An arginine, with its long stem and positively charged tip, stands out from a helical patch on the target, the RimP N-terminal domain-containing protein of an Armatimonadota bacterium. The binder is a nanobody, numbered sequentially along its chain. Every structure and outcome here is a computer prediction, and nothing has been measured at the bench.

Target sequence: MKQRRRLLHQRLEELAKVAKRICPEAEISFDLNRVEEIDAWLQVIVPDGKEEEVHDALRPLSEDIHQRDNLWIGLRILERSEVKDFELAGKERGG

Starting binder: QVQLQESGGGLVQPGGSLRLSCAASGSLFGITELGWYRQDPGKGRELVALILSTGVTVYAGSVKGRFTISRDNAKNTVYLEMSSLKPEDTAVYYCNAIKEISLDEEESFWGQGTQVTVSS

Modelled complex:
């Protein structure tokens, strides 16, 4: 358990580094709560128009991590306008 | 200590092709990433392509489909095969190596750069 969780965090950091090399403006966060068969989620918020580029770059790496380490890391790549839309809607409702 | 030497730059016409080479020497233990970046005068370096120690490759969107990164482990050489070159590809191209020192620490090594100029 401890060794697997440490490895999981290490692999998330590696994915985050690659995301930042592709897209220095990327905002990275980790969700370490295991849900079903997914061990963790990497969330990456990118400028509009960059989602496909970042996702395509990270997918082979996440697949490689799964094959070699038996770790399932989900990729959630969001565009900044999507995030702003959620934030605006939240402000309208109650601040 | 890692030393990187680029070669293969030059002047080409639009639509042309070039192959850049980067010979790596010195202590290569711990190198996790090799890549190509490029820089216009007065601007920062931007990623062009990466190849990870696992063999996974990564490309900037502007070059995907036109450029191919590869490596020859026997020669400790990284290549960038560039095709369908456009004037906006004009830049100094730099080879880069990333050495992992620890989980939280990495060291970056750069070559001297090779000029690629695409013009009529």
């Amino acid at each position: 358990m401890k060794q697997r969780r440490r490895l999981l965090h290490q692999r998330l950091e590696e994915l985050a580094k690659v995301a930042k090399r592709i897209c220095p403006e990327a905002e990275i966060s980790f969700d370490l709560n295991r849900v079903e068969e997914i061990d963790a989620w990497l969330q990456v918020i990118v400028p509009d128009g960059k989602e496909e580029e970042v996702h395509d770059a990270l997918r082979p790496l996440s697949e490689d991590i799964h094959q070699r380490d038996n770790l399932w890391i989900g990729l959630r790549i969001l565009e900044r306008s999507e995030v702003k839309d959620f934030e605006l809607a939240g402000k309208e409702r109650g601040g | 200590q890692v030393q990187l030497q680029e070669s293969g730059g030059g002047l080409v016409q639009p639509g042309g092709s070039l192959r850049l080479s980067c010979a790596a020497s010195g202590s290569l233990f711990g190198i996790t990433e090799l890549g190509w970046y490029r820089q216009d005068p007065g601007k920062g370096r931007e990623l062009v392509a990466l190849i990870l120690s696992t063999g996974v490759t990564v490309y900037a969107g502007s070059v995907k489909g036109r450029f191919t990164i590869s490596r020859d482990n026997a020669k400790n050489t990284v290549y960038l095969e560039m095709s369908s070159l456009k004037p906006e590809d004009t830049a100094v191209y730099y080879c880069n190596a990333i050495k992992e020192i620890s989980l939280d620490e990495e060291e970056s090594f750069w070559g001297q750069g090779t000029q690629v100029t695409v013009s009529s």

That arginine is the target's Arg21, flanked by the greasy Val18 and Ile22. Each mutant is compared with the parent sequence, meaning the best design so far. Mutations always belong to the binder.

Q: Binder Glu33, in CDR1, rests against the target's Arg21 and forms a salt bridge with it. Is E33Q predicted to bind worse?

A: Yes, far worse. The mutant has no reliable placement on the target. Glutamine keeps the shape but drops the charge, so the charge probably matters.

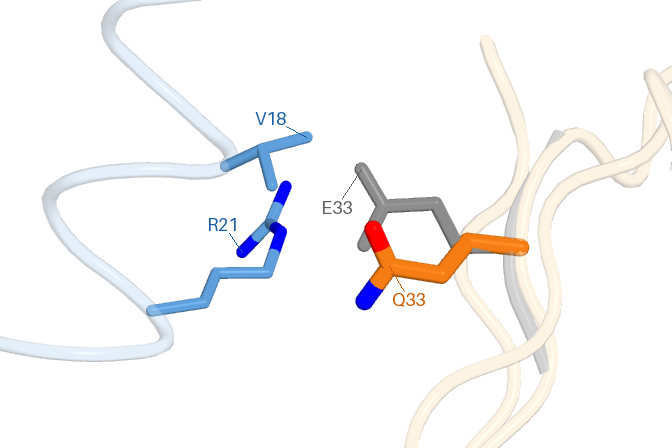
E33Q, laid onto the parent's pose, is shown near target Val18 and Arg21, with the old side chain gray, the new one orange and target residues blue. These views use one predicted model apiece and draw its polar contacts as dashes; the text follows the consensus of the predictions, so the two can differ.

Q: Binder Lys99, in CDR3, has no lasting contact with the target. Is predicted binding better, worse or the same with K99R?

A: Better, and K99R joins the parent sequence. Arg99 makes no lasting contact either, so the contacts leave the gain unexplained.

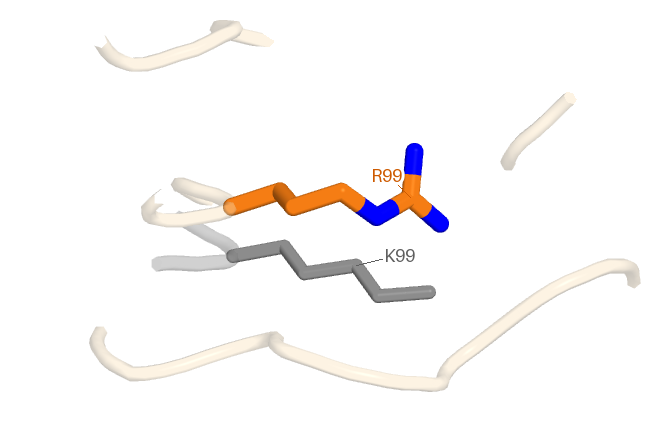
K99R is shown, with no target residue close enough to draw.

Q: Binder Glu33 pairs with target Arg21, and Ser102 grazes target Lys17. Would you expect E33T with S102T to help engagement?

A: No, it should hinder engagement greatly. No convincing pose emerges. Losing the acid is the likely cause, given E33Q, though S102T is not tested separately.

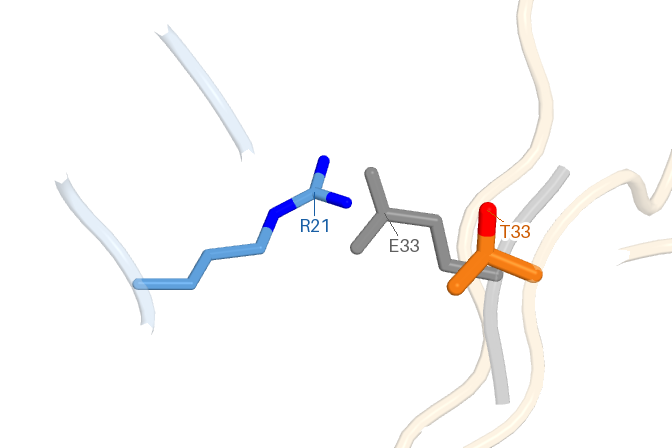
E33T is shown near target Arg21.

Q: If you tried E33Q again, replacing Arg21's salt-bridge partner in a binder that now carries Arg99, what would you anticipate?

A: A large decline in predicted binding. Again the pose is uncertain, so Arg99 apparently cannot make up for the missing charge.

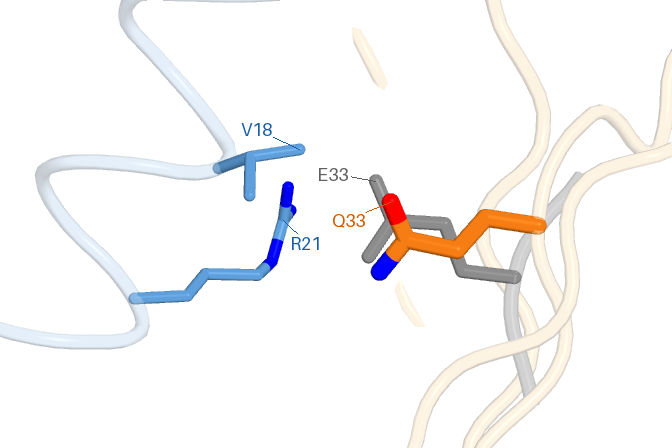
E33Q is shown near target Val18 and Arg21.

Q: Binder Ile98 leans on target Arg21, while Ser102 brushes Lys17. Is modelled binding preserved, improved or reduced following I98T with S102A?

A: Reduced. Thr98 hardly reaches Arg21, Ala102 has no steady partner, and binder Leu103 leaves target Gln10. Smaller, polar threonine may cover the arginine's stem less well, but either mutation could contribute.

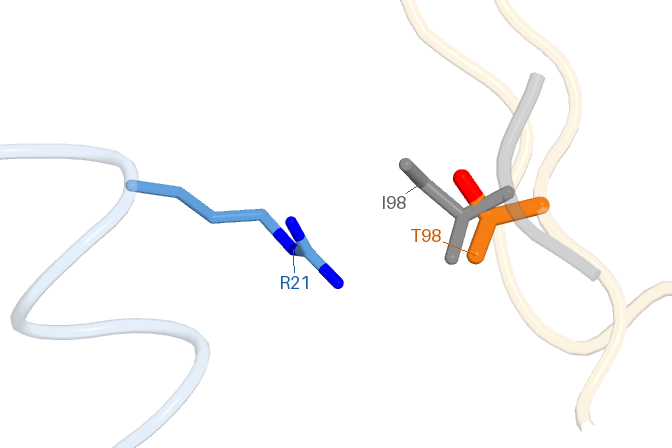
I98T is shown near target Arg21.

Q: Binder Leu50, in CDR2, also lies against target Arg21, and Ser102 skims Lys17. Is the mutant with L50A and S102P predicted to bind worse?

A: Yes, worse. Neither new residue holds a contact, and the binder shifts. Its Thr54 gains a hydrogen bond to target Glu14, but Leu52 leaves Leu61, and Val56 leaves Pro60 and Asp64. Lost bulk or a proline-stiffened loop could be responsible.

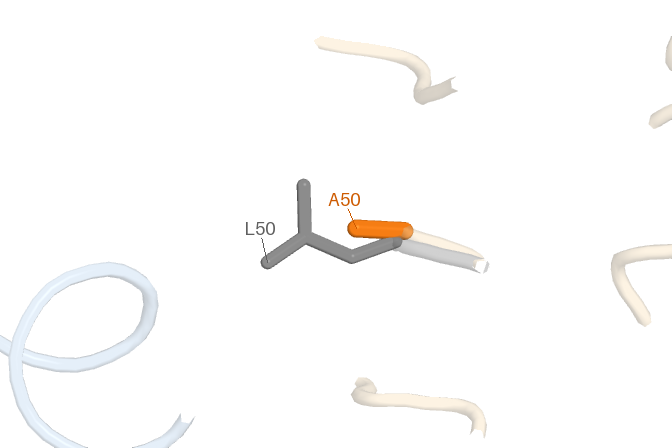
L50A is shown with the old binder laid onto the new pose and no target residue close enough to draw.

Q: Binder Glu100 forms a salt bridge with target Lys17. Is predicted binding better, worse or the same with E100R?

A: Better, and E100R is carried forward. Arg100 bridges to target Glu14 instead, although it lies near the positive Lys17 and Arg21. Glu100 sat close to Glu14 in the starting design, so turning that repulsion into attraction may outweigh the cost.

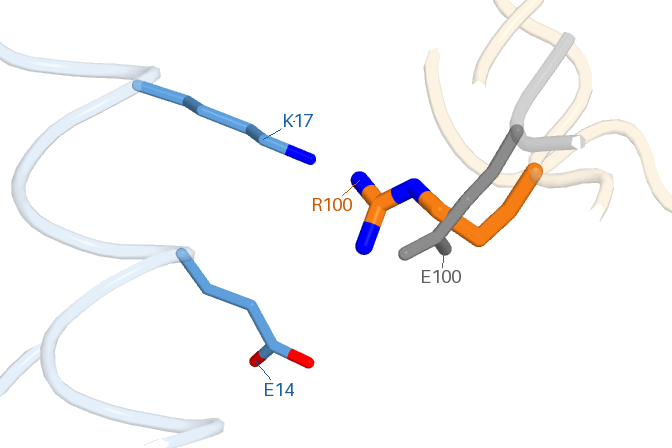
E100R is shown near target Glu14 and Lys17.

Q: Binder Thr32 has no steady partner on the target. Would you expect T32V to help engagement?

A: No, it should hinder engagement. Val32 has no steady partner either, and binder Glu106 gains packing against target Lys17. Neither observation explains the decline.

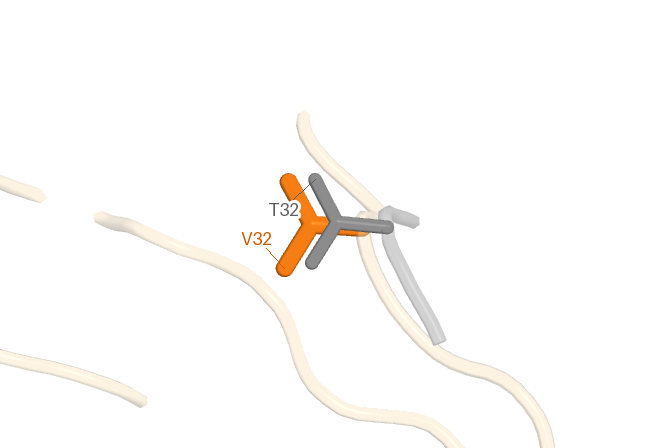
T32V is shown, with no target residue close enough to draw.

Q: Binder Val56 touches target Pro60, Leu61 and Asp64, while Val58 touches Ile22 and Ala57. If you tried V56N with V58M, what would you anticipate?

A: A steep decline in predicted binding. No dependable pose is found. Polar asparagine may suit this largely greasy surface poorly, or the longer methionine may crowd it.

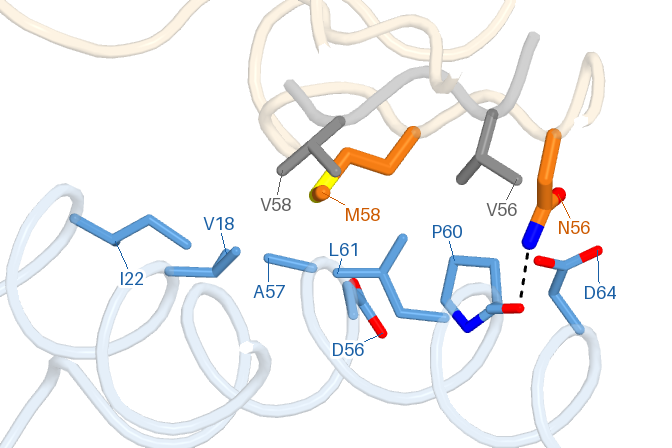
V56N and V58M are shown near target Val18, Ile22, Asp56, Ala57, Pro60, Leu61 and Asp64.

Q: Binder Leu52 sits against target Leu61, and Arg100 pairs with Glu14 near Lys17 and Arg21. Is modelled binding preserved, improved or reduced following L52R with R100L?

A: Sharply reduced. The mutant's placement is uncertain. It brings a charge to a hydrophobic contact and also removes a salt bridge, and either could hurt.

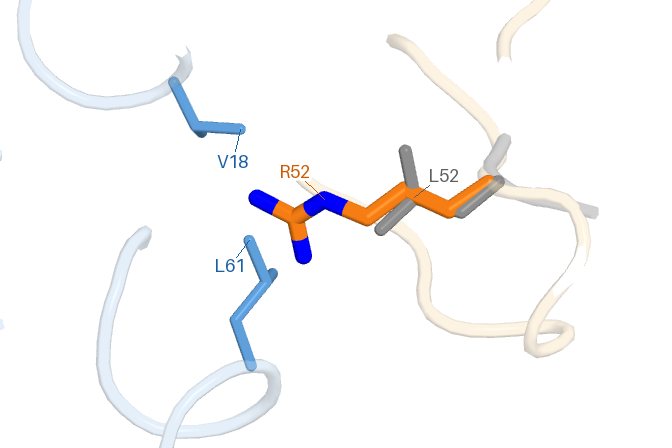
L52R, laid onto the parent's pose, is shown near target Val18 and Leu61.

Q: Binder Val56 meets target Pro60, Leu61 and Asp64, while Asp104 makes no lasting contact. Is the mutant with V56L and D104E predicted to bind worse?

A: No, better, and both mutations enter the parent sequence. Leu56 touches Leu61 and Asp64, Glu104 approaches the like-charged target Glu13, and binder Val58 loses Ala57. Leucine may fit the greasy surface more snugly, but the contacts show no clear gain and neither mutation is isolated.

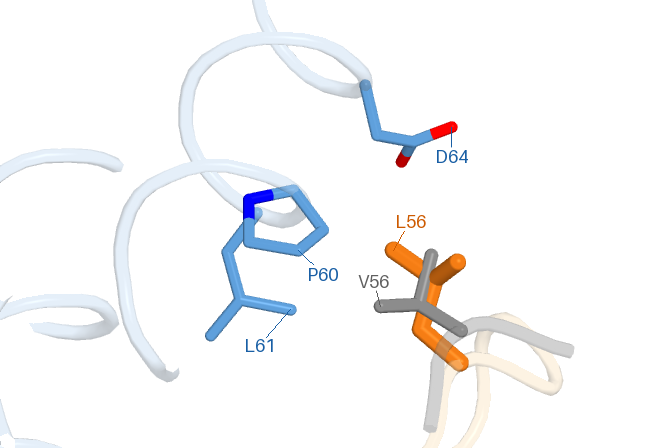
V56L is shown near target Pro60, Leu61 and Asp64.

Q: Binder Leu50 rests on target Arg21. Is predicted binding better, worse or the same with L50F?

A: Far worse. No trustworthy pose results. Phenylalanine is still hydrophobic, so its broad, rigid ring probably fits the space badly.

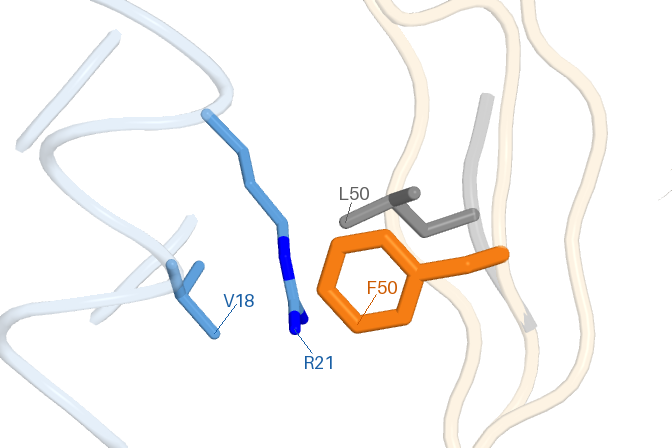
L50F is shown near target Val18 and Arg21.

Q: Binder Ile101 makes no steady contact with the target. Would you expect I101L to help engagement?

A: No, predicted engagement seems unaffected, and the parent sequence stays. Leu101 also lacks a partner, which plausibly makes this mild swap unimportant.

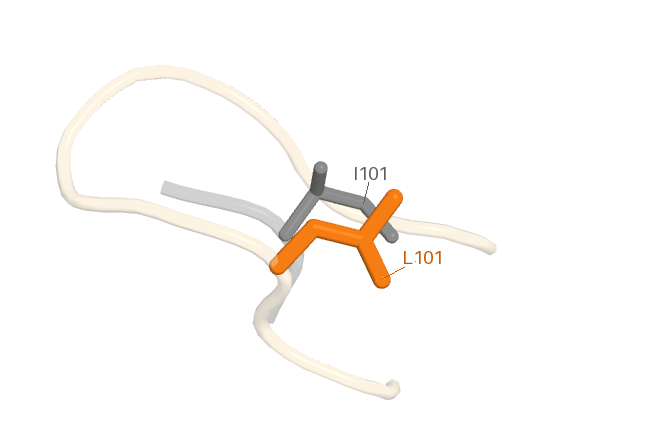
I101L is shown, with no target residue close enough to draw.

Q: Binder Ser53 has no steady partner, Leu56 touches target Leu61 and Asp64, and Arg100 now only brushes Glu14 and Lys17. If you tried S53L, L56V and R100Q together, what would you anticipate?

A: A large decline in predicted binding. Leu53 and Gln100 hold no contacts, Val56 keeps the same partners, and binder Val58 regains target Ala57. Losing the charge near Glu14 may contribute, but these modest contact changes do not explain so large a drop.

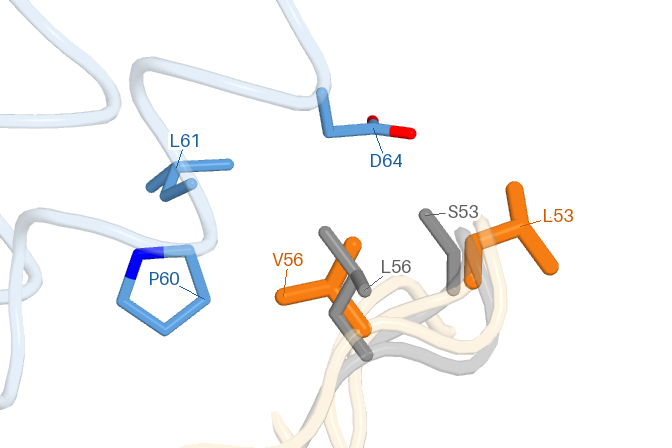
L56V and S53L are shown near target Pro60, Leu61 and Asp64.

Q: Binder Thr32 has no lasting contact, and Ser102 grazes target Lys17. Leu103 touches Gln10 and Glu13, and its backbone hydrogen-bonds to Lys17. Is modelled binding preserved, improved or reduced following T32V, S102T and L103A?

A: Improved, and all three are kept. Val32 and Thr102 have no steady partners, while Ala103 retains Gln10 and the backbone bond. Binder Ile98 gains packing on Arg21, Glu104 hydrogen-bonds to target His9, and Arg100 nears the like-charged Arg11. A smaller residue at 103 may let CDR3 settle, though no mutation can take sole credit. T32V alone fared worse in an earlier parent.

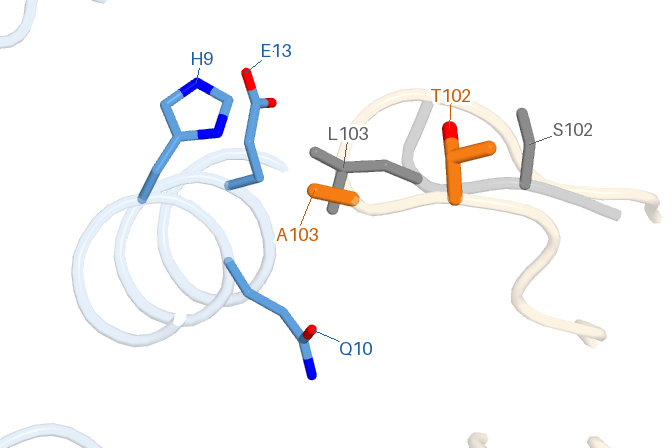
L103A and S102T are shown near target His9, Gln10 and Glu13.

Q: Binder Leu50 lies against target Arg21, while Ala103 touches Gln10 and bonds to Lys17 through its backbone. Is the mutant with L50Q and A103Y predicted to bind worse?

A: Yes, far worse. It has no reliable pose. Glutamine makes a greasy contact polar, and tyrosine may crowd the target's helix, but their effects cannot be separated.

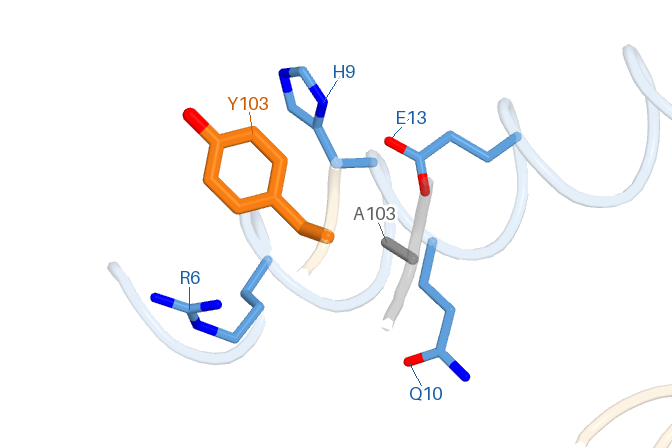
A103Y is shown near target Arg6, His9, Gln10 and Glu13.

The best design overall carries T32V, V56L, K99R, E100R, S102T, L103A and D104E. It is predicted to bind far better than the starting binder, with a confidently modelled interface.

Final binder: QVQLQESGGGLVQPGGSLRLSCAASGSLFGIVELGWYRQDPGKGRELVALILSTGLTVYAGSVKGRFTISRDNAKNTVYLEMSSLKPEDTAVYYCNAIRRITAEEEESFWGQGTQVTVSS

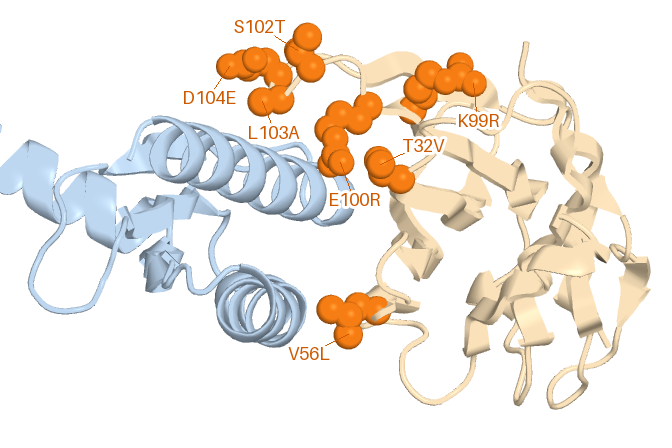
The final complex is shown with the target pale blue, the binder pale orange and side chains that differ from the start as orange spheres.

The predictions favor a binder that surrounds target Arg21, with the acids Glu33 and Glu106 at its charged tip and the aliphatic Leu47, Leu50 and Ile98 packed against it. They also favor hydrophobic side chains at binder positions 52, 56 and 58, covering target Val18, Ile22 and Leu61, while the backbone of binder Gly61 bonds to target Glu53.

In CDR3, they favor arginine at 100 facing target Glu14, and arginine at 99 for reasons the contacts do not reveal. Small Ala103 and His9-bonded Glu104 also feature, both with backbone bonds to target Lys17, though each arrives alongside other mutations.

The clearest things to avoid are neutralizing Glu33 and putting phenylalanine at 50. With less certainty, because the evidence comes from combined mutations, the predictions also discourage shrinking Leu50, placing polar or charged residues at 50, 52, 56 or 98, removing the charge of Arg100, and putting a bulky ring at 103.